Nanobody variants against a helical site on a transcriptional regulator

The site on this transcriptional regulator posed a problem of mixed chemistry. Its mostly helical surface placed aromatic rings and leucines among acidic, basic and amide side chains. A binder had to cover the nonpolar patches while supplying partners for the polar groups that it cut off from water. All structures and binding outcomes here were predicted by a computational model, and none was measured in an experiment.

Target sequence: MEFKDNIPIYFQIEQYLYRQIVMGKIKAGEKIPSVRKLALELTVNVNTVQRALQEMNAQGILYTKRGEGNFVTEDTELLTKTKQALINNELDEFVQNMKKLGVKEDSLVSVLENYLKQSEGQDE

Starting nanobody sequence: EVQLVESGGGLVQPGRSLTLSCAASGFTVSNYPMGWYRQAPGKQRELVAAIWLGRTNYADSVKGRFTISRDNAKNSIYLQMNSLRPEDTALYYCAALSFSTLRIYWGQGTQVTVSS

In silico complex, binder last:
Amino acid sequence: MEFKDNIPIYFQIEQYLYRQIVMGKIKAGEKIPSVRKLALELTVNVNTVQRALQEMNAQGILYTKRGEGNFVTEDTELLTKTKQALINNELDEFVQNMKKLGVKEDSLVSVLENYLKQSEGQDE
Amino acid sequence: EVQLVESGGGLVQPGRSLTLSCAASGFTVSNYPMGWYRQAPGKQRELVAAIWLGRTNYADSVKGRFTISRDNAKNSIYLQMNSLRPEDTALYYCAALSFSTLRIYWGQGTQVTVSS
Repeated sequence: MEFKDNIPIYFQIEQYLYRQIVMGKIKAGEKIPSVRKLALELTVNVNTVQRALQEMNAQGILYTKRGEGNFVTEDTELLTKTKQALINNELDEFVQNMKKLGVKEDSLVSVLENYLKQSEGQDE
Repeated sequence: EVQLVESGGGLVQPGRSLTLSCAASGFTVSNYPMGWYRQAPGKQRELVAAIWLGRTNYADSVKGRFTISRDNAKNSIYLQMNSLRPEDTALYYCAALSFSTLRIYWGQGTQVTVSS
């Protein structure tokens, strides 16, 4: 995993794990890799991984079983709402970035449609 | 432009209450995990309270004393702090977690000082 310099590493670990969960790579009720295994795989300090997992536990997306580690919540409604919120988060960021480039909100649909048509043309 | 603006900090006596407010602009608070963090001098920044998809979570040290809430109509979150203790003295930050850009939107913080 490649980390950005201006963003706290523990937060980037959270983002990585949230995406793994939302994409279904780690399923509801499934055990996530141990703190030590994650630290080795991501080439980060163990304490940084611990902080990321503590934040996710506090947010309700993970839960801990004594002596067994950390698990993805079994609340499938929460996972579905999380996915929808991630999509809405992407849309909010997209709109903000387009406004910075001077694109008006009521033009966004047309801009996206033209981009998608251009992508289809590339397949031909 | 994304902004988080905290208010409501100050100097209070132990046992008293404060309400912190965080007004967001440039994004919709209900689409982000939101929280209050605090940092005392020489300590790591720690999560105090979080709100996500109708669920709330608290640090053990504040559970039962602090309450986080969200007002979608005002695009704001709040932290009600009751029974304040000297160890609650810290700079309190509002934060929003962006999943798409690996960004944390931070406010500038509001100082809470609990002292006799």

Residues are numbered sequentially along each chain, without an antibody numbering scheme. Each step mutated the template, meaning the best design so far, and was judged against it. At the start, the nanobody met the target mainly through its three variable loops, CDR1, CDR2 and CDR3.

1. For lysine in place of the binder's Thr28, in CDR1, the model expected binding to hold. Threonine had only grazed target Asp92, and lysine did the same, forming no salt bridge despite its opposite charge. A backbone hydrogen bond appeared elsewhere, between binder Thr101 and target Lys4, but brought no evident benefit. The starting design remained the template.

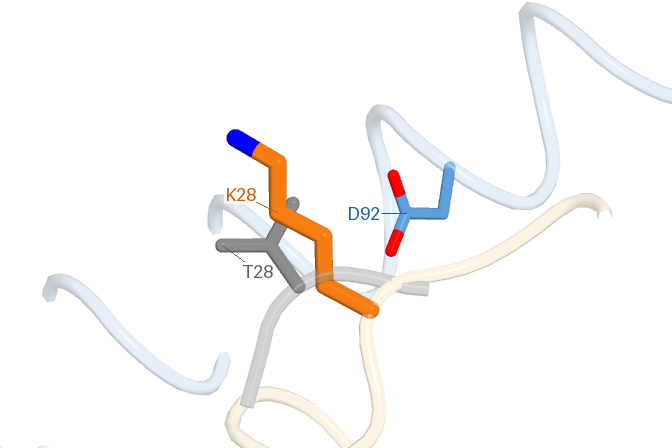
Lysine (orange) in place of binder Thr28 (gray), with target Asp92 (blue). Only one of the repeated predictions is pictured each time, with dashes for its possible hydrogen bonds; some don't hold up in repeat predictions, and the text doesn't count them.

2. Engineered into the template's CDR3, leucine in place of Ser98 loosened predicted binding. Serine had hydrogen-bonded to target Asn89 and Glu93, whereas the variant could not be placed reliably on the target. Leucine is bulkier and has no hydroxyl, so it probably suited this polar spot poorly. Serine was kept.

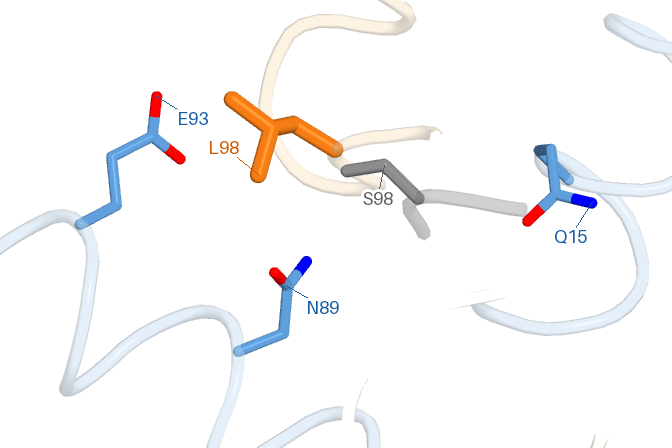
Leucine in place of binder Ser98, with target Gln15, Asn89 and Glu93.

3. With asparagine in place of Tyr32 in CDR1 and leucine in place of Ile104 in CDR3, the modelled complex showed impaired binding. The tyrosine had rested against target Asn89 and Asp92 and hydrogen-bonded to Glu93, while the isoleucine had lain against target Phe11. The new pose was uncertain. Losing the tyrosine's reach was a plausible cause, but the effects of the mutations could not be separated, and neither was kept.

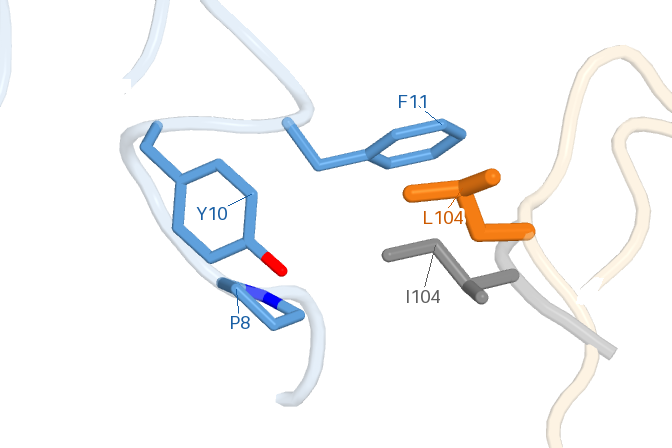
Leucine in place of binder Ile104, with the variant laid onto the earlier pose beside target Pro8, Tyr10 and Phe11.

4. The binder received methionine in place of Ile104, and the predicted outcome for binding was essentially no change. A flexible nonpolar chain might have stood in for isoleucine against target Phe11, but the model gave no dependable pose to support that reading. The template stayed as it was.

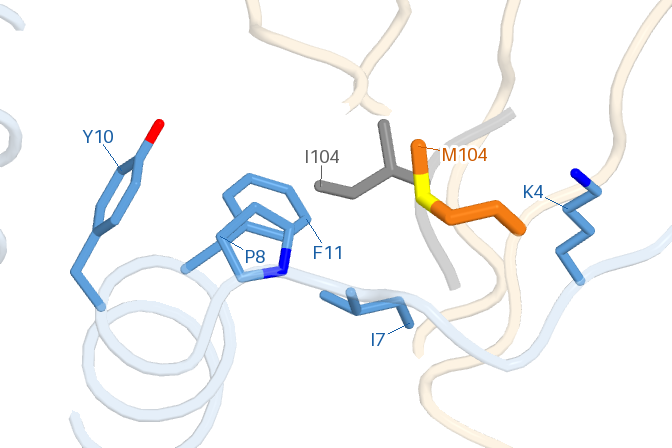
Methionine in place of binder Ile104, with target Lys4, Ile7, Pro8, Tyr10 and Phe11.

5. Putting aspartate in place of Asn57, in CDR2, was expected to make binding little different. Asparagine had sat against target Ala58 and hydrogen-bonded to its backbone. Aspartate lost those contacts and brought a negative charge close to target Glu55. These changes looked unfavorable and did not explain the neutral result. The mutation was not carried forward.

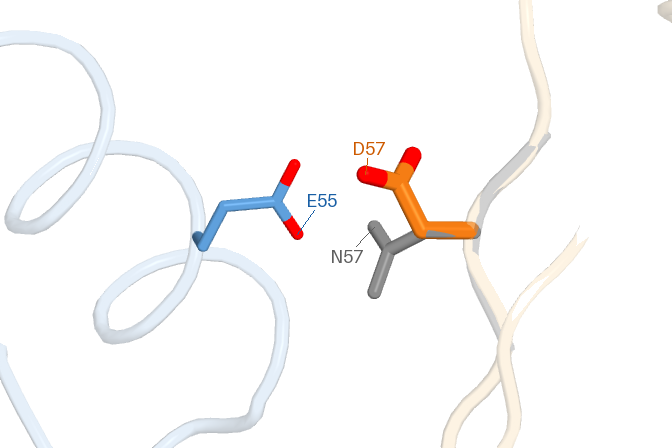
Aspartate in place of binder Asn57, with the old binder laid onto the new pose beside target Glu55.

6. For histidine in place of Asn57 in CDR2 and valine in place of Leu102 in CDR3, the model expected binding to stay about level. Histidine kept contact with target Ala58 but lost the hydrogen bond. Valine touched target Phe11 and Gln12 as well as Gln15, the leucine's partner. A loss may have offset a gain, or both may have mattered little. Neither mutation was retained.

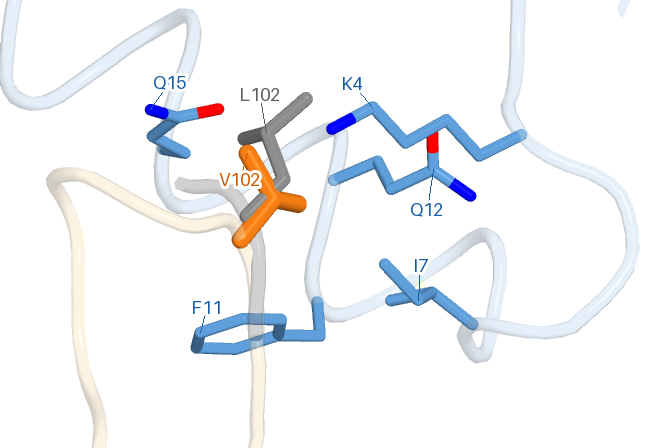
Valine in place of binder Leu102, with target Lys4, Ile7, Phe11, Gln12 and Gln15.

7. Introduced into the template's CDR3, alanine in place of Ser100 tightened predicted binding. The side-chain hydrogen bond to target Asn89 disappeared, but the backbone one survived, and alanine nestled against Asn89 as well as Glu90. The serine hydroxyl may have cost more to strip of water than its bond repaid. This variant became the template.

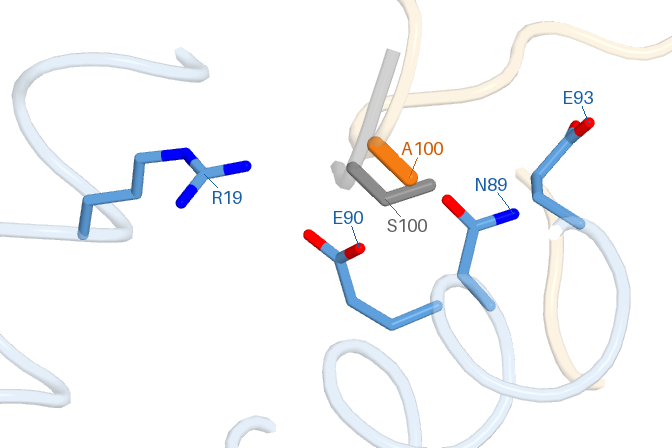
Alanine in place of binder Ser100, with target Arg19, Asn89, Glu90 and Glu93.

8. With tyrosine in place of Leu97 and aspartate in place of Ala100, both in CDR3, the modelled complex showed severely impaired binding. Leucine had contacted target Phe11, and alanine target Asn89 and Glu90, but no trustworthy arrangement emerged for the variant. Aspartate could have been repelled by Glu90, or tyrosine could have crowded Phe11. Both mutations were dropped.

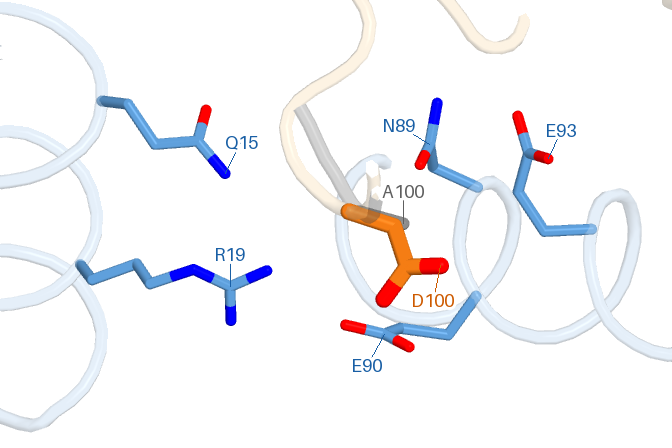
Aspartate in place of binder Ala100, with target Gln15, Arg19, Asn89, Glu90 and Glu93.

9. The binder received valine in place of Trp52, in CDR2, and the predicted outcome for binding was a steep decline. In the template, the tryptophan had lain against target Gln59 and Ala85. Without it, the model could not settle on a pose. Valine was probably too small to span these separate stretches of helix, and tryptophan stayed.

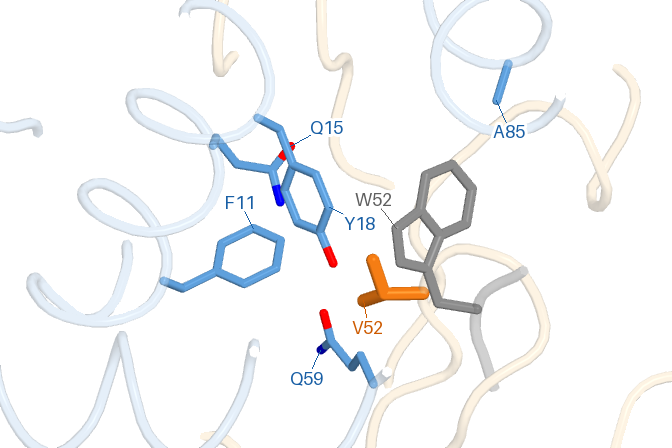
Valine in place of binder Trp52, with target Phe11, Gln15, Tyr18, Gln59 and Ala85.

10. Putting lysine in place of Asn31 in CDR1 and tyrosine in place of Trp52 in CDR2 was expected to make binding much weaker. Asparagine had touched target Asn88 and hydrogen-bonded to Asp92, and tryptophan had bridged target Gln59 and Ala85. The variant's contacts were too uncertain to read. A smaller aromatic ring may have been insufficient, although the long lysine could also have been responsible. The template was unchanged.

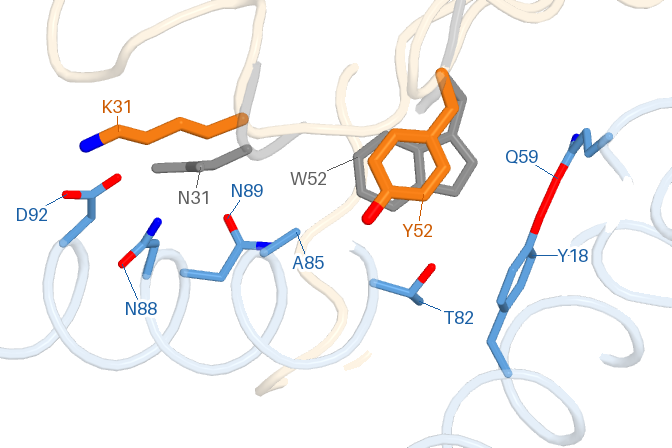
Tyrosine in place of binder Trp52 and lysine in place of binder Asn31, with target residues including Tyr18, Gln59, Ala85, Asn88 and Asp92.

11. For tryptophan in place of the binder's Tyr32, the model expected binding to fall. The larger ring still lay against target Asn89 and Asp92 and also leaned on Glu93, but its hydrogen bond went to Asp92 instead of Glu93. Binder Tyr105 meanwhile lost its packing against Glu93. The extra bulk seemed to disturb the arrangement around that glutamate, and tyrosine was kept.

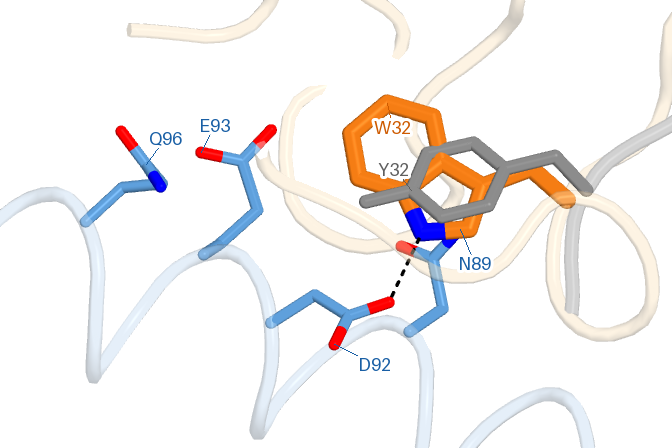
Tryptophan in place of binder Tyr32, with target Asn89, Asp92, Glu93 and Gln96.

12. Engineered into the template's CDR1, leucine in place of Pro33 greatly tightened predicted binding. Direct contact explained little, since proline had only brushed target Phe11 and leucine only brushed Gln59. Elsewhere, backbone hydrogen bonds formed from binder Asn31 to target Asn89 and from binder Ala100 to target Arg19, and binder Trp52 reached target Leu86. Proline restricts the backbone, so replacing it may have let the neighboring loops seat more closely. This variant became the template.

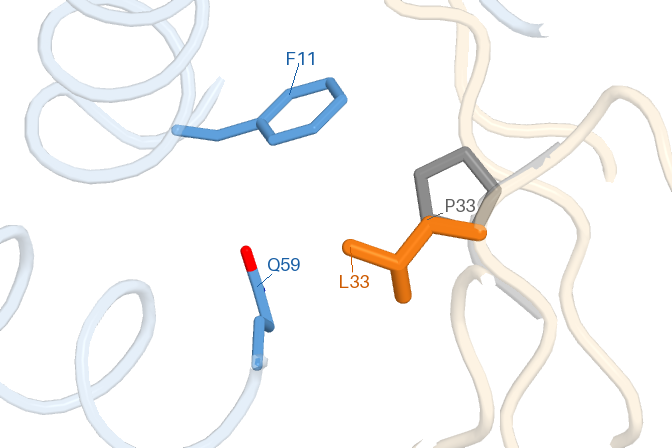
Leucine in place of binder Pro33, with target Phe11 and Gln59.

13. With tyrosine in place of Arg55 in CDR2 and asparagine in place of Leu97 in CDR3, the modelled complex showed impaired binding. Tyrosine rested against target Gln59 as arginine had. Asparagine, however, found no lasting partner where leucine had met target Phe11. That lost nonpolar contact was a plausible cause, though neither mutation was tested alone. Both were set aside.

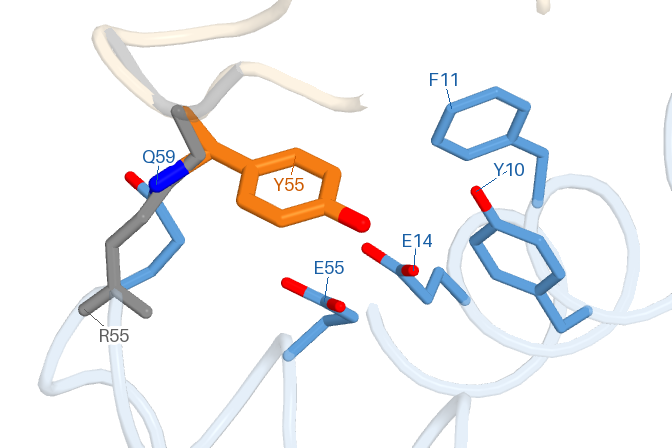
Tyrosine in place of binder Arg55, with the old binder laid onto the new pose beside target Tyr10, Phe11, Glu14, Glu55 and Gln59.

14. The binder received serine in place of Gly26, in CDR1, and the predicted outcome for binding was no appreciable change. Both residues merely skimmed target Gln96, which suggested that this position lay at the rim of the interface. Glycine remained in the template.

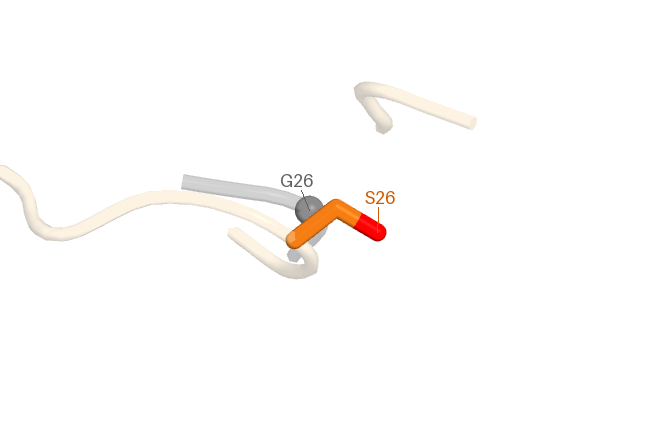
Serine in place of binder Gly26, with no target residue near enough to be drawn.

15. Putting serine in place of Asn31 and isoleucine in place of Leu33, both in CDR1, was expected to make binding weaker. Serine preserved the contacts with target Asn88 and Asn89 but lost the hydrogen bond to Asp92. Isoleucine pressed against target Gln15, whereas leucine had grazed Gln59. Either the shorter reach of serine or the branching of isoleucine near the backbone could have been the cause. Neither was kept.

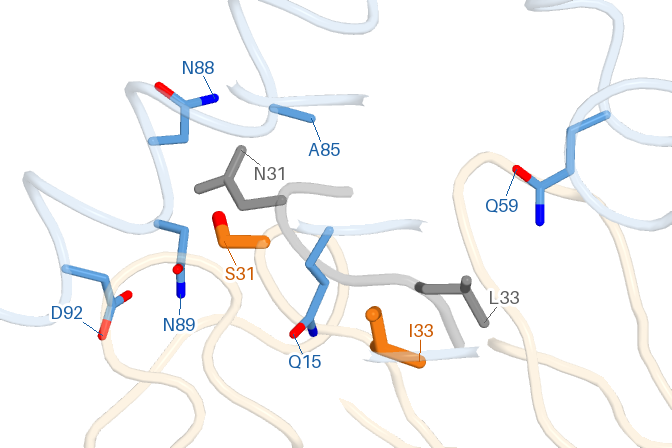
Serine in place of binder Asn31 and isoleucine in place of binder Leu33, with target Gln15, Gln59, Ala85, Asn88, Asn89 and Asp92.

16. For glycine in place of Arg55 in CDR2 and glutamine in place of Arg103 in CDR3, the model expected binding to rise. Binder Arg55 had rested on target Gln59, while glycine made only glancing contact with Ala58 and Gln59. Binder Arg103 had held a positive charge near target Lys100, while the neutral glutamine made no persistent contact. Relief of that repulsion may have helped, as may a more flexible CDR2, but the credit could not be assigned. Both mutations were kept.

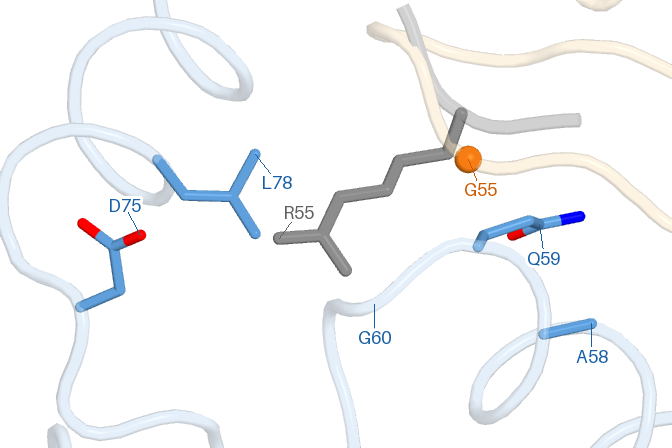
Glycine in place of binder Arg55, with target Ala58, Gln59, Gly60, Asp75 and Leu78.

The variant from step 16 was the best overall, differing from the start by Leu33, Gly55, Ala100 and Gln103. It was predicted to bind far better than the starting design, and its interface was modelled with confidence.

Final nanobody sequence: EVQLVESGGGLVQPGRSLTLSCAASGFTVSNYLMGWYRQAPGKQRELVAAIWLGGTNYADSVKGRFTISRDNAKNSIYLQMNSLRPEDTALYYCAALSFATLQIYWGQGTQVTVSS

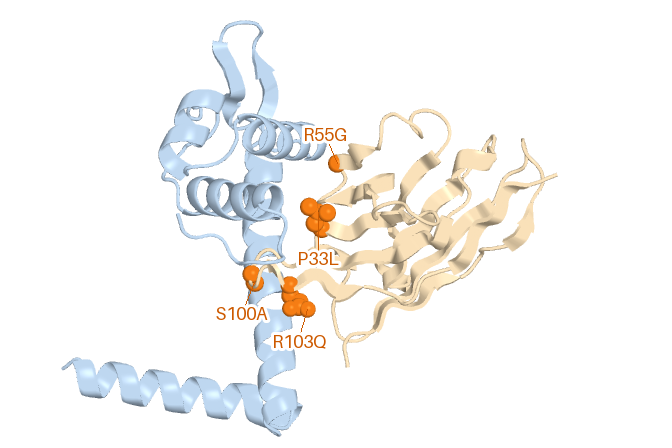
The whole final complex, with the target pale blue, the binder pale orange and the side chains that differ from the start as orange spheres.

On the nonpolar part of the site, the predictions favored a large aromatic at binder position 52, where tryptophan finally contacted target Tyr18, Gln59, Ala85 and Leu86. Binder Leu97, Phe99 and Leu102 gathered around target Phe11, with Phe99 also reaching Tyr18 and Leu86, although it was never mutated. Along the polar stretch from target Asn88 to Gln96, the predictions favored closely fitted hydrogen-bonding side chains: asparagine at binder position 31, tyrosine at 32 and serine at 98. They also preferred a small, nonpolar alanine at 100 and, strongly, leucine over proline at 33.

The predictions argued against shrinking binder Trp52, enlarging Tyr32 or making Ser98 bulky and nonpolar. Evidence from paired mutations was less certain, but it pointed away from an acid at position 100, a polar or larger residue at 97, and keeping both arginines at 55 and 103.